A lone tyrosine is the only aromatic residue in a patch otherwise rich in alanine, threonine, glycine and acidic side chains. The patch lies on a phage major tail protein of the TP901-1 family, from Bacillales, and the binder is a nanobody.

The target, possibly one domain of the full protein: MAKGVNFLLFVNTGTDAVPTWTKVAGQKGGTLTREYDTIDVTSKDNMGWNDEEYGNASWSIEADGLLVEDDAGFLALEAAFEGAEYVKVRFQTQAGNNYEGSAIISDFSVEAPYDDSATYSLTLNGKGAYTKTVTP

The starting nanobody: QVQLVESGGGLVQPGGSLRLSCAASGFTLSKHPMSWVRQAPGEGFEWVSSIYRRGVTIDGDSAKGRFTTSRDDAKNTLYLQMSNLQPEDTGVYYCATAGSPDYYGGRASWGQGTQVTVSS

Backbone model:
């Protein structure tokens, strides 16, 4: 399978009540990760076998792409990172599913090779739950 | 009590200018990302611009090159300087807390709006 853009990352540049989903241009890749912590509830009654319960759920997004000069989506994420601000983001799959939630930007990097295009890379750690909707 | 009050709207001819103000009380404006949004008669809301904590502004397509968002931290006031106004800029302009819903709980707010009318 050829690696193409399988998703679109948007940042809300507007308000929470009236969002403006601004696409982050130049995207090359992205991964939405969802997981549960596990809680060890193993007791002597388990006869040496593990026993676990579901702990807290979490989600994160890792994204990278080519830096597009003056892209509003990129600039919004950079501004939020520099101000240690929360962001509202949308991860949209090829099938039109939207995963929306608040996040912090835990990592934000720009690589500007001398003789190649500049790239960006970022990690969004979810703050609370995401919601799921479908774009028609 | 969190409150945002917009002012400075009015009637202006095409090509004219207006400066809108948004006075904030009950919170420190510079600690929150803020937005200007507008609503033309019979239409939905349109994002105009946002300003982030460190003063970086991000403009929507309709604002680029014509509108400038700024804030005065000493007066706890947000501004929108609009120039070269056209009839399609007619609408009610609101300031609002922007960004993540984690600013809600009495800290997310919209103003009442100020009317801008561009007509020859």
């Amino acid at each position: 399978m050829a690696k193409g853009v399988n998703f679109l990352l948007f940042v809300n540049t507007g308000t929470d009540a009236v969002p403006t989903w601004t696409k982050v241009a130049g995207q090359k890749g992205g991964t939405l990760t969802r997981e549960y912590d596990t809680i060890d509830v193993t007791s002597k009654d388990n006869m040496g076998w593990n026993d676990e319960e579901y702990g807290n759920a979490s989600w994160s997004i890792e994204a990278d792409g080519l830096l597009v000069e003056d892209d509003a989506g990129f600039l919004a994420l950079e501004a939020a990172f520099e101000g240690a601000e929360y962001v509202k983001v949308r991860f949209q799959t090829q099938a039109g599913n939207n995963y929306e939630g608040s996040a912090i930007i835990s990592d934000f990097s720009v690589e500007a090779p001398y003789d190649d295009s500049a790239t960006y890379s970022l990690t969004l750690n979810g703050k609370g739950a995401y919601t799921k909707t479908v774009t028609p | 009590q969190v409150q945002l009050v917009e002012s400075g709207g009015g009637l202006v001819q095409p090509g004219g200018s207006l400066r809108l103000s948004c006075a904030a009380s009950g919170f420190t404006l510079s600690k929150h990302p803020m937005s200007w949004v507008r609503q033309a008669p019979g239409e939905g809301f349109e994002w105009v611009s946002s300003i982030y904590r460190r003063g970086v502004t991000i403009d929507g397509d309709s604002a680029k090159g014509r509108f400038t968002t700024s804030r005065d931290d000493a007066k706890n006031t947000l501004y929108l300087q609009m120039s070269n106004l056209q009839p399609e800029d007619t609408g009610v302009y609101y300031c609002a807390t922007a960004g993540s819903p984690d600013y809600y709980g009495g800290r997310a707010s919209w103003g009442q709006g100020t009317q801008v009318t561009v007509s020859s």

All structures and binding effects here are predictions from modelled interfaces, not measurements. Numbering runs sequentially along each chain and follows no antibody scheme.

The tyrosine is the target's Y86, and the nanobody's CDR3 starts out against it. CDR2 covers the target's helical stretch from A72 to G83 and the loop residues just after it. The framework residues F45, W47 and W110 meet another target loop, running from T13 to T20. Each step alters the best design so far and is compared with it.

The first step is D102→E in CDR3, where the aspartate rests against the target's Y86 and K127. With this change in place, the binder appears to match the starting design. The glutamate keeps both contacts and adds a hydrogen bond to the target's S102, with no evident benefit. The aspartate stays.

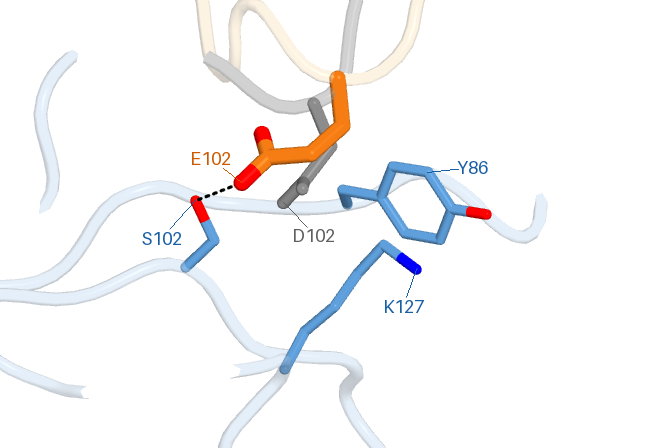
D102→E beside the target's Y86, S102 and K127, with the old side chain gray, the new one orange and target residues blue. These views use one predicted model apiece and draw its polar contacts as dashes; the discussion ignores those that don't recur across predictions.

Next comes G99→H in CDR3, where the glycine makes a backbone-to-backbone hydrogen bond with the target's G14. The binder is predicted to bind better. The histidine lies against the target's N12 and K88 and hydrogen-bonds to D16 and the backbone of N12, while the binder's A98 gains a backbone bond to D16. A polar side chain probably reaches partners that glycine cannot. H99 is carried forward.

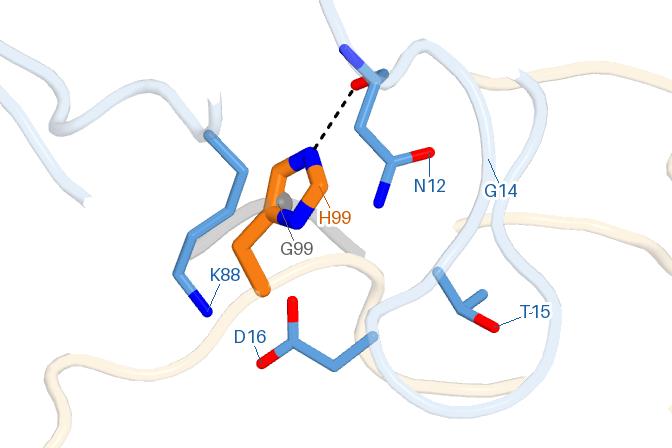
G99→H with the target's N12, G14, T15, D16 and K88.

S50→A removes a CDR2 hydroxyl from a residue that hydrogen-bonds to the backbone of the target's T13. The predicted outcome is a loss of affinity. Alanine only grazes T13, and the bonds from the binder's A98 and H99 to D16 disappear, despite new contacts elsewhere. The serine may help hold this target loop in position, and it is kept.

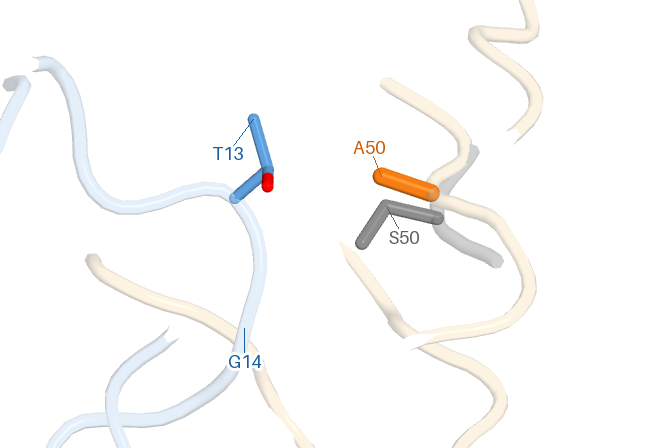
S50→A with the target's T13 and G14.

G106→Y adds a ring at a CDR3 position with no steady target contact. The variant is expected to associate as readily as the best design so far. The tyrosine finds no lasting partner either, so the glycine remains.

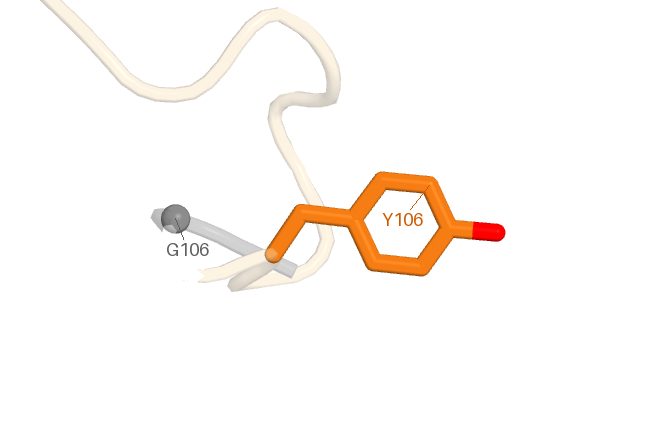
G106→Y, with no target residue close enough to be drawn.

The next step combines R54→G, A98→P and P101→L. In CDR2, R54 hydrogen-bonds to the backbone of the target's E82 and touches G83. In CDR3, A98 bonds to the backbone of D16, while P101 now has no steady contact. With these changes, the binder appears to fall far short of the best design so far. No reliable pose emerges. Proline lacks an amide hydrogen and could disrupt the bond at 98, but the blame cannot be assigned, and all three are dropped.

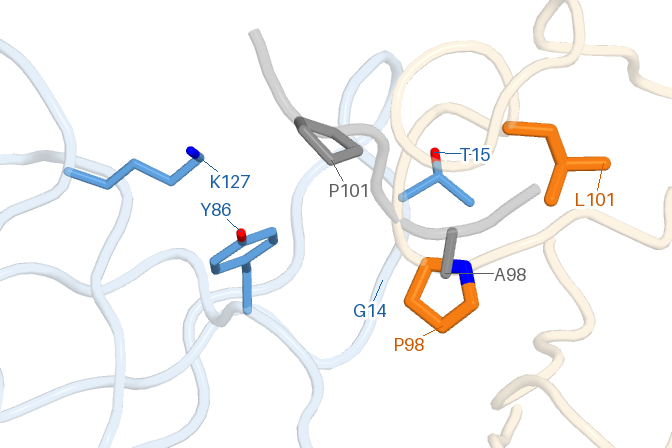
A98→P and P101→L with the target's G14, T15, Y86 and K127.

S35→Y enlarges a CDR1 residue that only brushes the target's T13, G14 and T15. If this change is made, the binder is expected to bind much worse. The model cannot place it with confidence. The light contact probably reflects a narrow gap with no room for a ring, and serine stays.

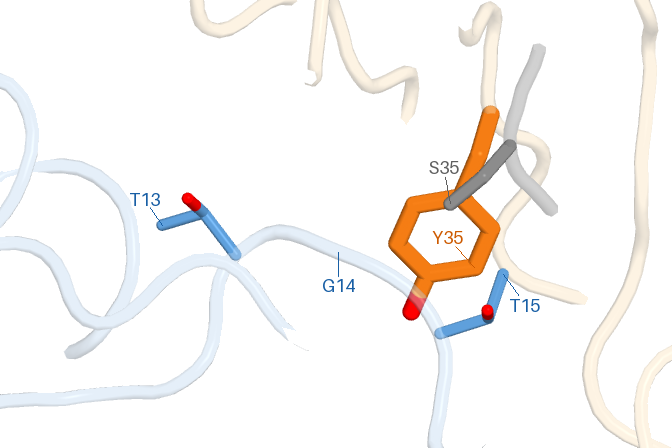
S35→Y with the target's T13, G14 and T15.

S50→Y returns to the serine bonded to the target's T13 backbone, this time offering a hydroxyl on a much larger side chain. The prediction is a large loss of affinity, again without a dependable pose. Taken with the alanine result, this suggests that position 50 needs to be both small and polar. The change is discarded.

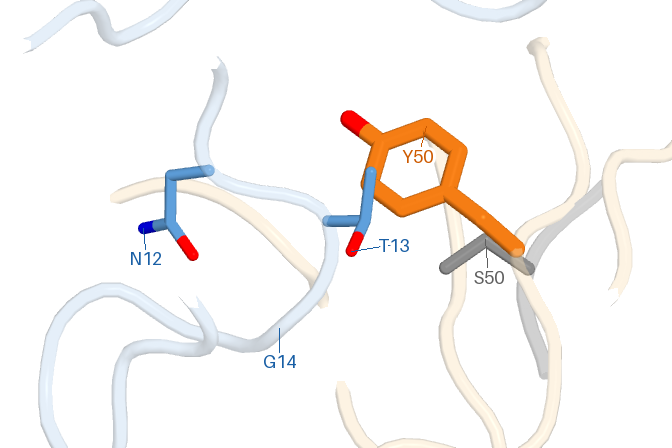
S50→Y with the target's N12, T13 and G14.

S100→P alters a CDR3 residue whose backbone now hydrogen-bonds to the target's D16. The modelled variant binds about as readily as the best design so far. Proline gives up the bond and scarcely meets D16, so this bond seems dispensable, or perhaps a stiffer loop compensates. S100 is retained.

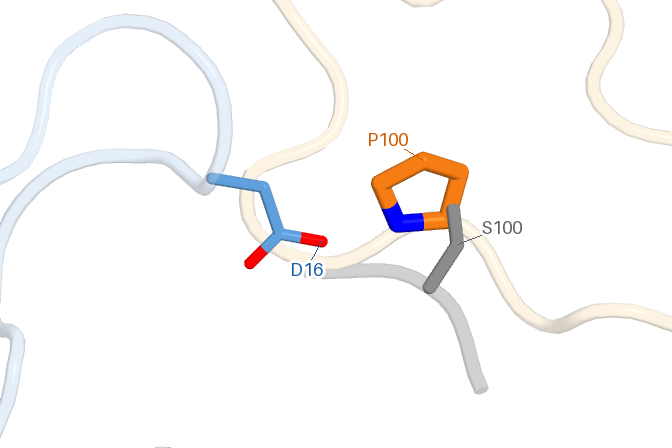
S100→P with the target's D16.

A98→M lengthens the CDR3 residue that pairs its backbone with that of the target's D16. With methionine in place, the binder appears to outbind the best design so far. The backbone bond survives and the side chain reaches the target's T13. The binder's H99 leaves K88 and bonds to the backbone of Y86, and Y52 regains a starting contact with A80. A flexible, nonpolar side chain may fill space beside the loop while leaving the backbone free to bond. M98 is carried forward.

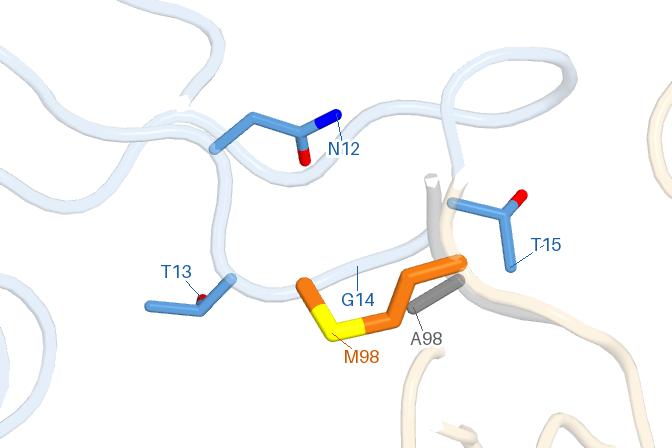
A98→M with the target's N12, T13, G14 and T15.

S35→L, R53→T and S100→L come together. S35 skims the target's T13 to T15, and the backbone of S100 bonds to D16. R53, in CDR2, bonds to the backbones of the target's G83 and A84, lies along E85 and bonds to it through its own backbone. This variant is predicted to bind much worse. L35 presses on G14 and T15, T53 holds E85 alone, and L100 has no steady contact. The bonds from the binder's M98 and H99 to D16 also vanish. Crowding at 35 and shorter reach at 53 are both plausible causes, and the set is dropped.

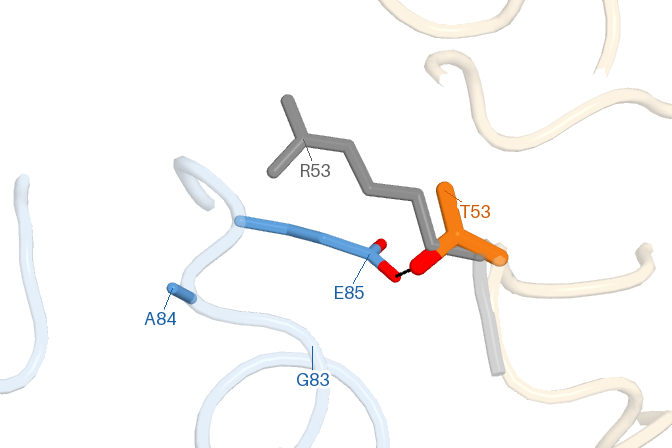
R53→T with the target's G83, A84 and E85.

S100→K puts a positive charge on the residue whose backbone bonds to the target's D16. No change in affinity is predicted. Lysine keeps that bond and leans on D16 without forming a salt bridge, while the binder's R53 loses its bond to A84. Position 100 seems tolerant, and serine stays.

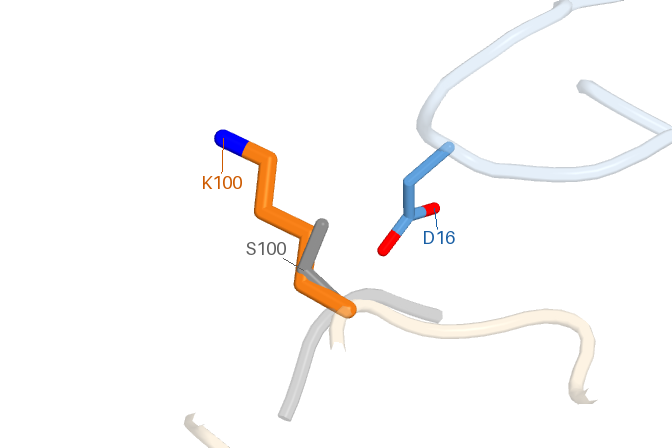
S100→K with the target's D16.

R53→G removes the side chain that spans the target's G83, A84 and E85. The variant is expected to associate less readily than the best design so far. At this position only the backbone bond to E85 survives, and the binder's H99 no longer rests against D16. Arginine's length and hydrogen-bond donors probably suit the exposed backbone at the end of the target's helix, so it is kept.

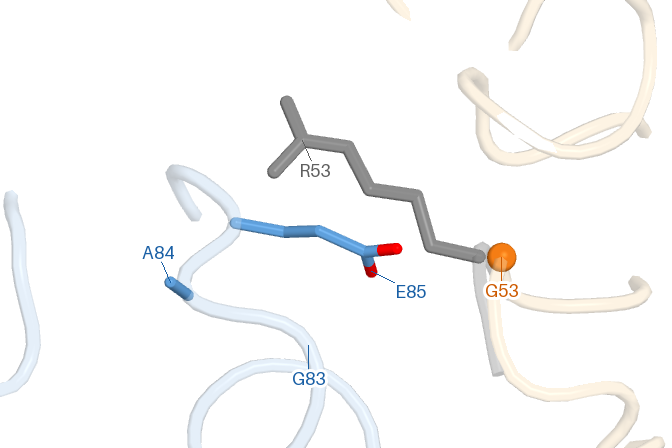
R53→G with the target's G83, A84 and E85.

H99→N replaces the histidine that currently lies against the target's D16 and bonds to it and to the Y86 backbone. With asparagine in place, the binder appears to match the best design so far. N99 bonds to the target's K88 instead, and the binder's M98 picks up G14. The position seems to reward a hydrogen-bonding side chain without requiring a particular partner. Histidine remains.

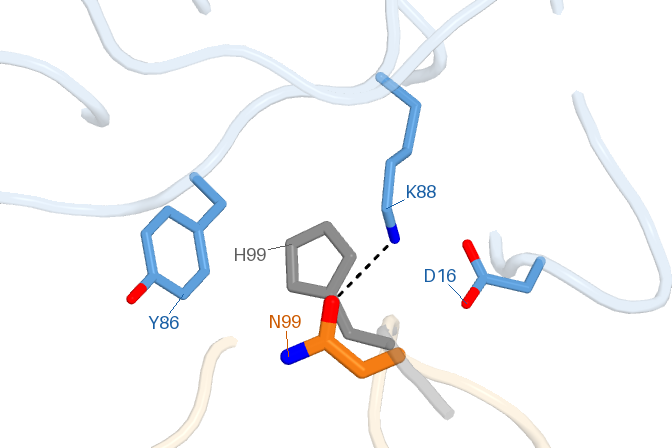
H99→N with the target's D16, Y86 and K88.

Y52→L, R54→Q and V56→L all fall in CDR2. Y52 covers the target's A76, A79, A80 and E85, R54 meets E82 and G83, and V56 sits on A79. If these changes are made, the binder is predicted to bind far worse. No trustworthy pose is found. A broad ring may suit the alanine-rich surface better than leucine, but the effects cannot be separated, and none of the changes is kept.

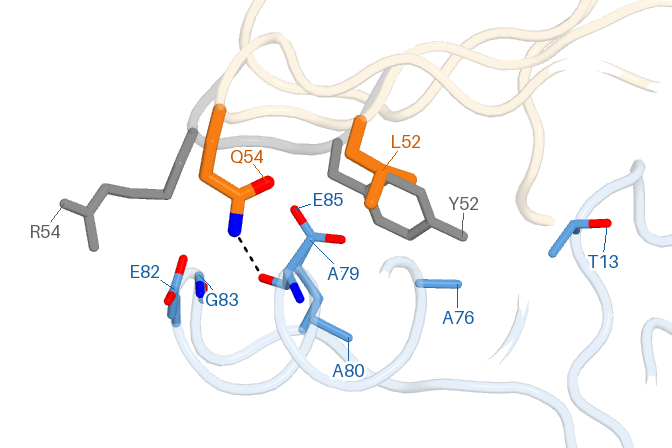
Y52→L and R54→Q with target residues including A76, A79, A80, E82, G83 and E85.

Another combination is P33→K, Y52→F and R54→P. P33 in CDR1 lightly touches the target's E85, Y52 covers the helical alanines and E85, and R54 bonds to the backbone of E82. The predicted outcome is a large loss of affinity. F52 preserves the tyrosine's contacts, and P54 touches E82 and G83 without the bond. K33 bonds to the backbones of the target's N12 and G14, while the binder's H99 loses D16 and Y86. The lysine may displace CDR3, though it is not tested alone. The set is discarded.

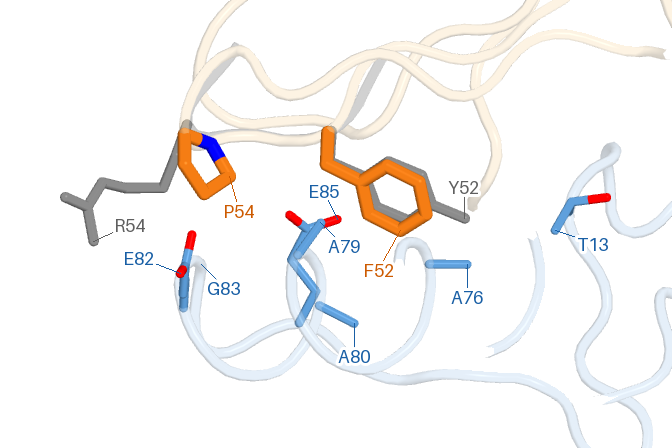
Y52→F and R54→P with target residues including A76, A79, A80, E82, G83 and E85.

I58→Y changes the CDR2 residue seated on the target's A72, L75 and A76. The modelled variant associates far less readily than the best design so far. Tyrosine leaves that nonpolar patch and bonds to the target's T13 backbone, while the binder's S50 loses its own bond there. The binder's Y52 loses A76, and R53 trades its G83 bond for a salt bridge with E85. The ring is probably too large for the patch, and the new polar contacts do not make up for it. Isoleucine stays.

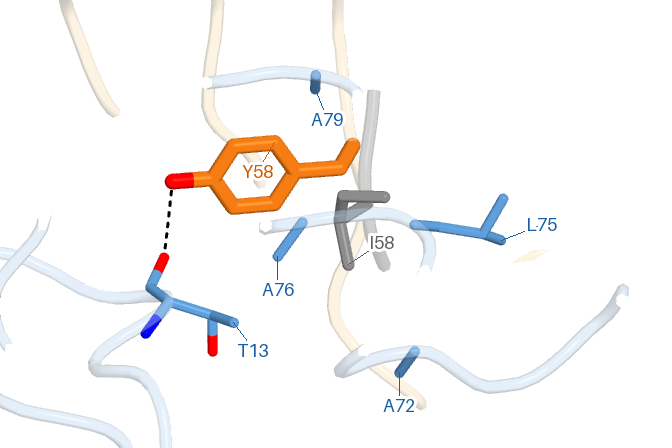
I58→Y with the target's T13, A72, L75, A76 and A79.

R54→K, I58→V and Y104→E are made together. R54 bonds to the target's E82 backbone and touches G83, I58 sits on A72, L75 and A76, and Y104 in CDR3 has no steady contact. With these changes, the binder appears to outbind the best design so far. K54 lies against E82 and G83 without the hydrogen bond, V58 covers the same patch as isoleucine, and E104 stays clear of the target. The contacts do not explain the gain, and no single change can be credited. All three are carried forward.

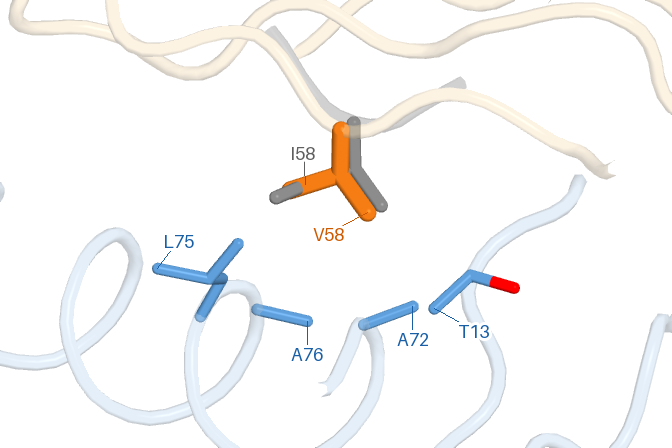
I58→V with the target's T13, A72, L75 and A76.

V56→T adds a hydroxyl to the CDR2 residue resting on the target's A79. If this change is made, the binder is expected to bind about equally well. Threonine has nearly the same shape and keeps the contact, so shape may matter more than polarity here. Valine stays.

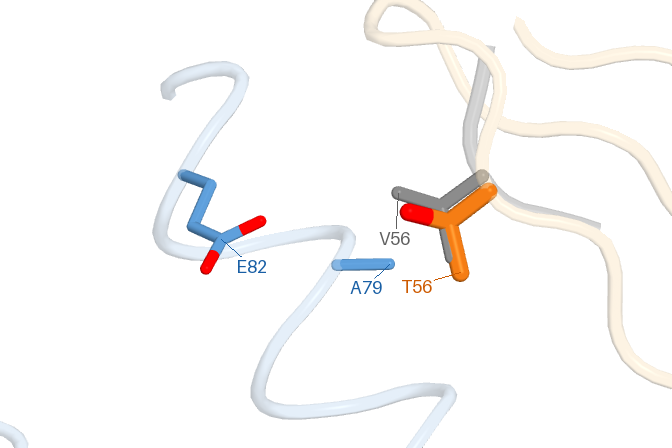
V56→T with the target's A79 and E82.

The best design overall carries R54→K, I58→V, A98→M, G99→H and Y104→E. It is predicted to bind far better than the starting nanobody, with a confidently modelled interface.

Its sequence is: QVQLVESGGGLVQPGGSLRLSCAASGFTLSKHPMSWVRQAPGEGFEWVSSIYRKGVTVDGDSAKGRFTTSRDDAKNTLYLQMSNLQPEDTGVYYCATMHSPDYEGGRASWGQGTQVTVSS

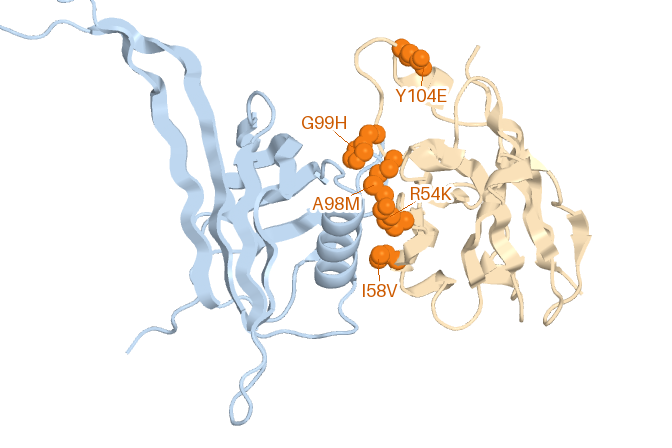
The whole final complex, with the target pale blue, the binder pale orange and the side chains that differ from the start as orange spheres.

For this target, the predictions favor a binder that grips the T13 to T20 loop and the helical face together. Against the loop, they favor a small hydrogen-bonding residue at binder position 50, methionine over alanine at 98 with its backbone bonded to the target's D16, and a polar side chain such as histidine or asparagine at 99. The binder's F45, W47 and W110 also cover this loop, though they are never varied.

On the helical face, the predictions favor compact branched residues: valine or isoleucine at binder position 58, and valine or threonine at 56. Arginine at 53 reaches the target's backbone at G83 and A84. The best design also has tyrosine at 52 over the alanines and lysine at 54, though neither position is tested alone.

Binder positions 100, 102 and 106 tolerate the single changes tried, with no predicted gain. The predictions argue against bulky rings at 35, 50 and 58, and against stripping away the hydroxyl at 50 or the side chain at 53.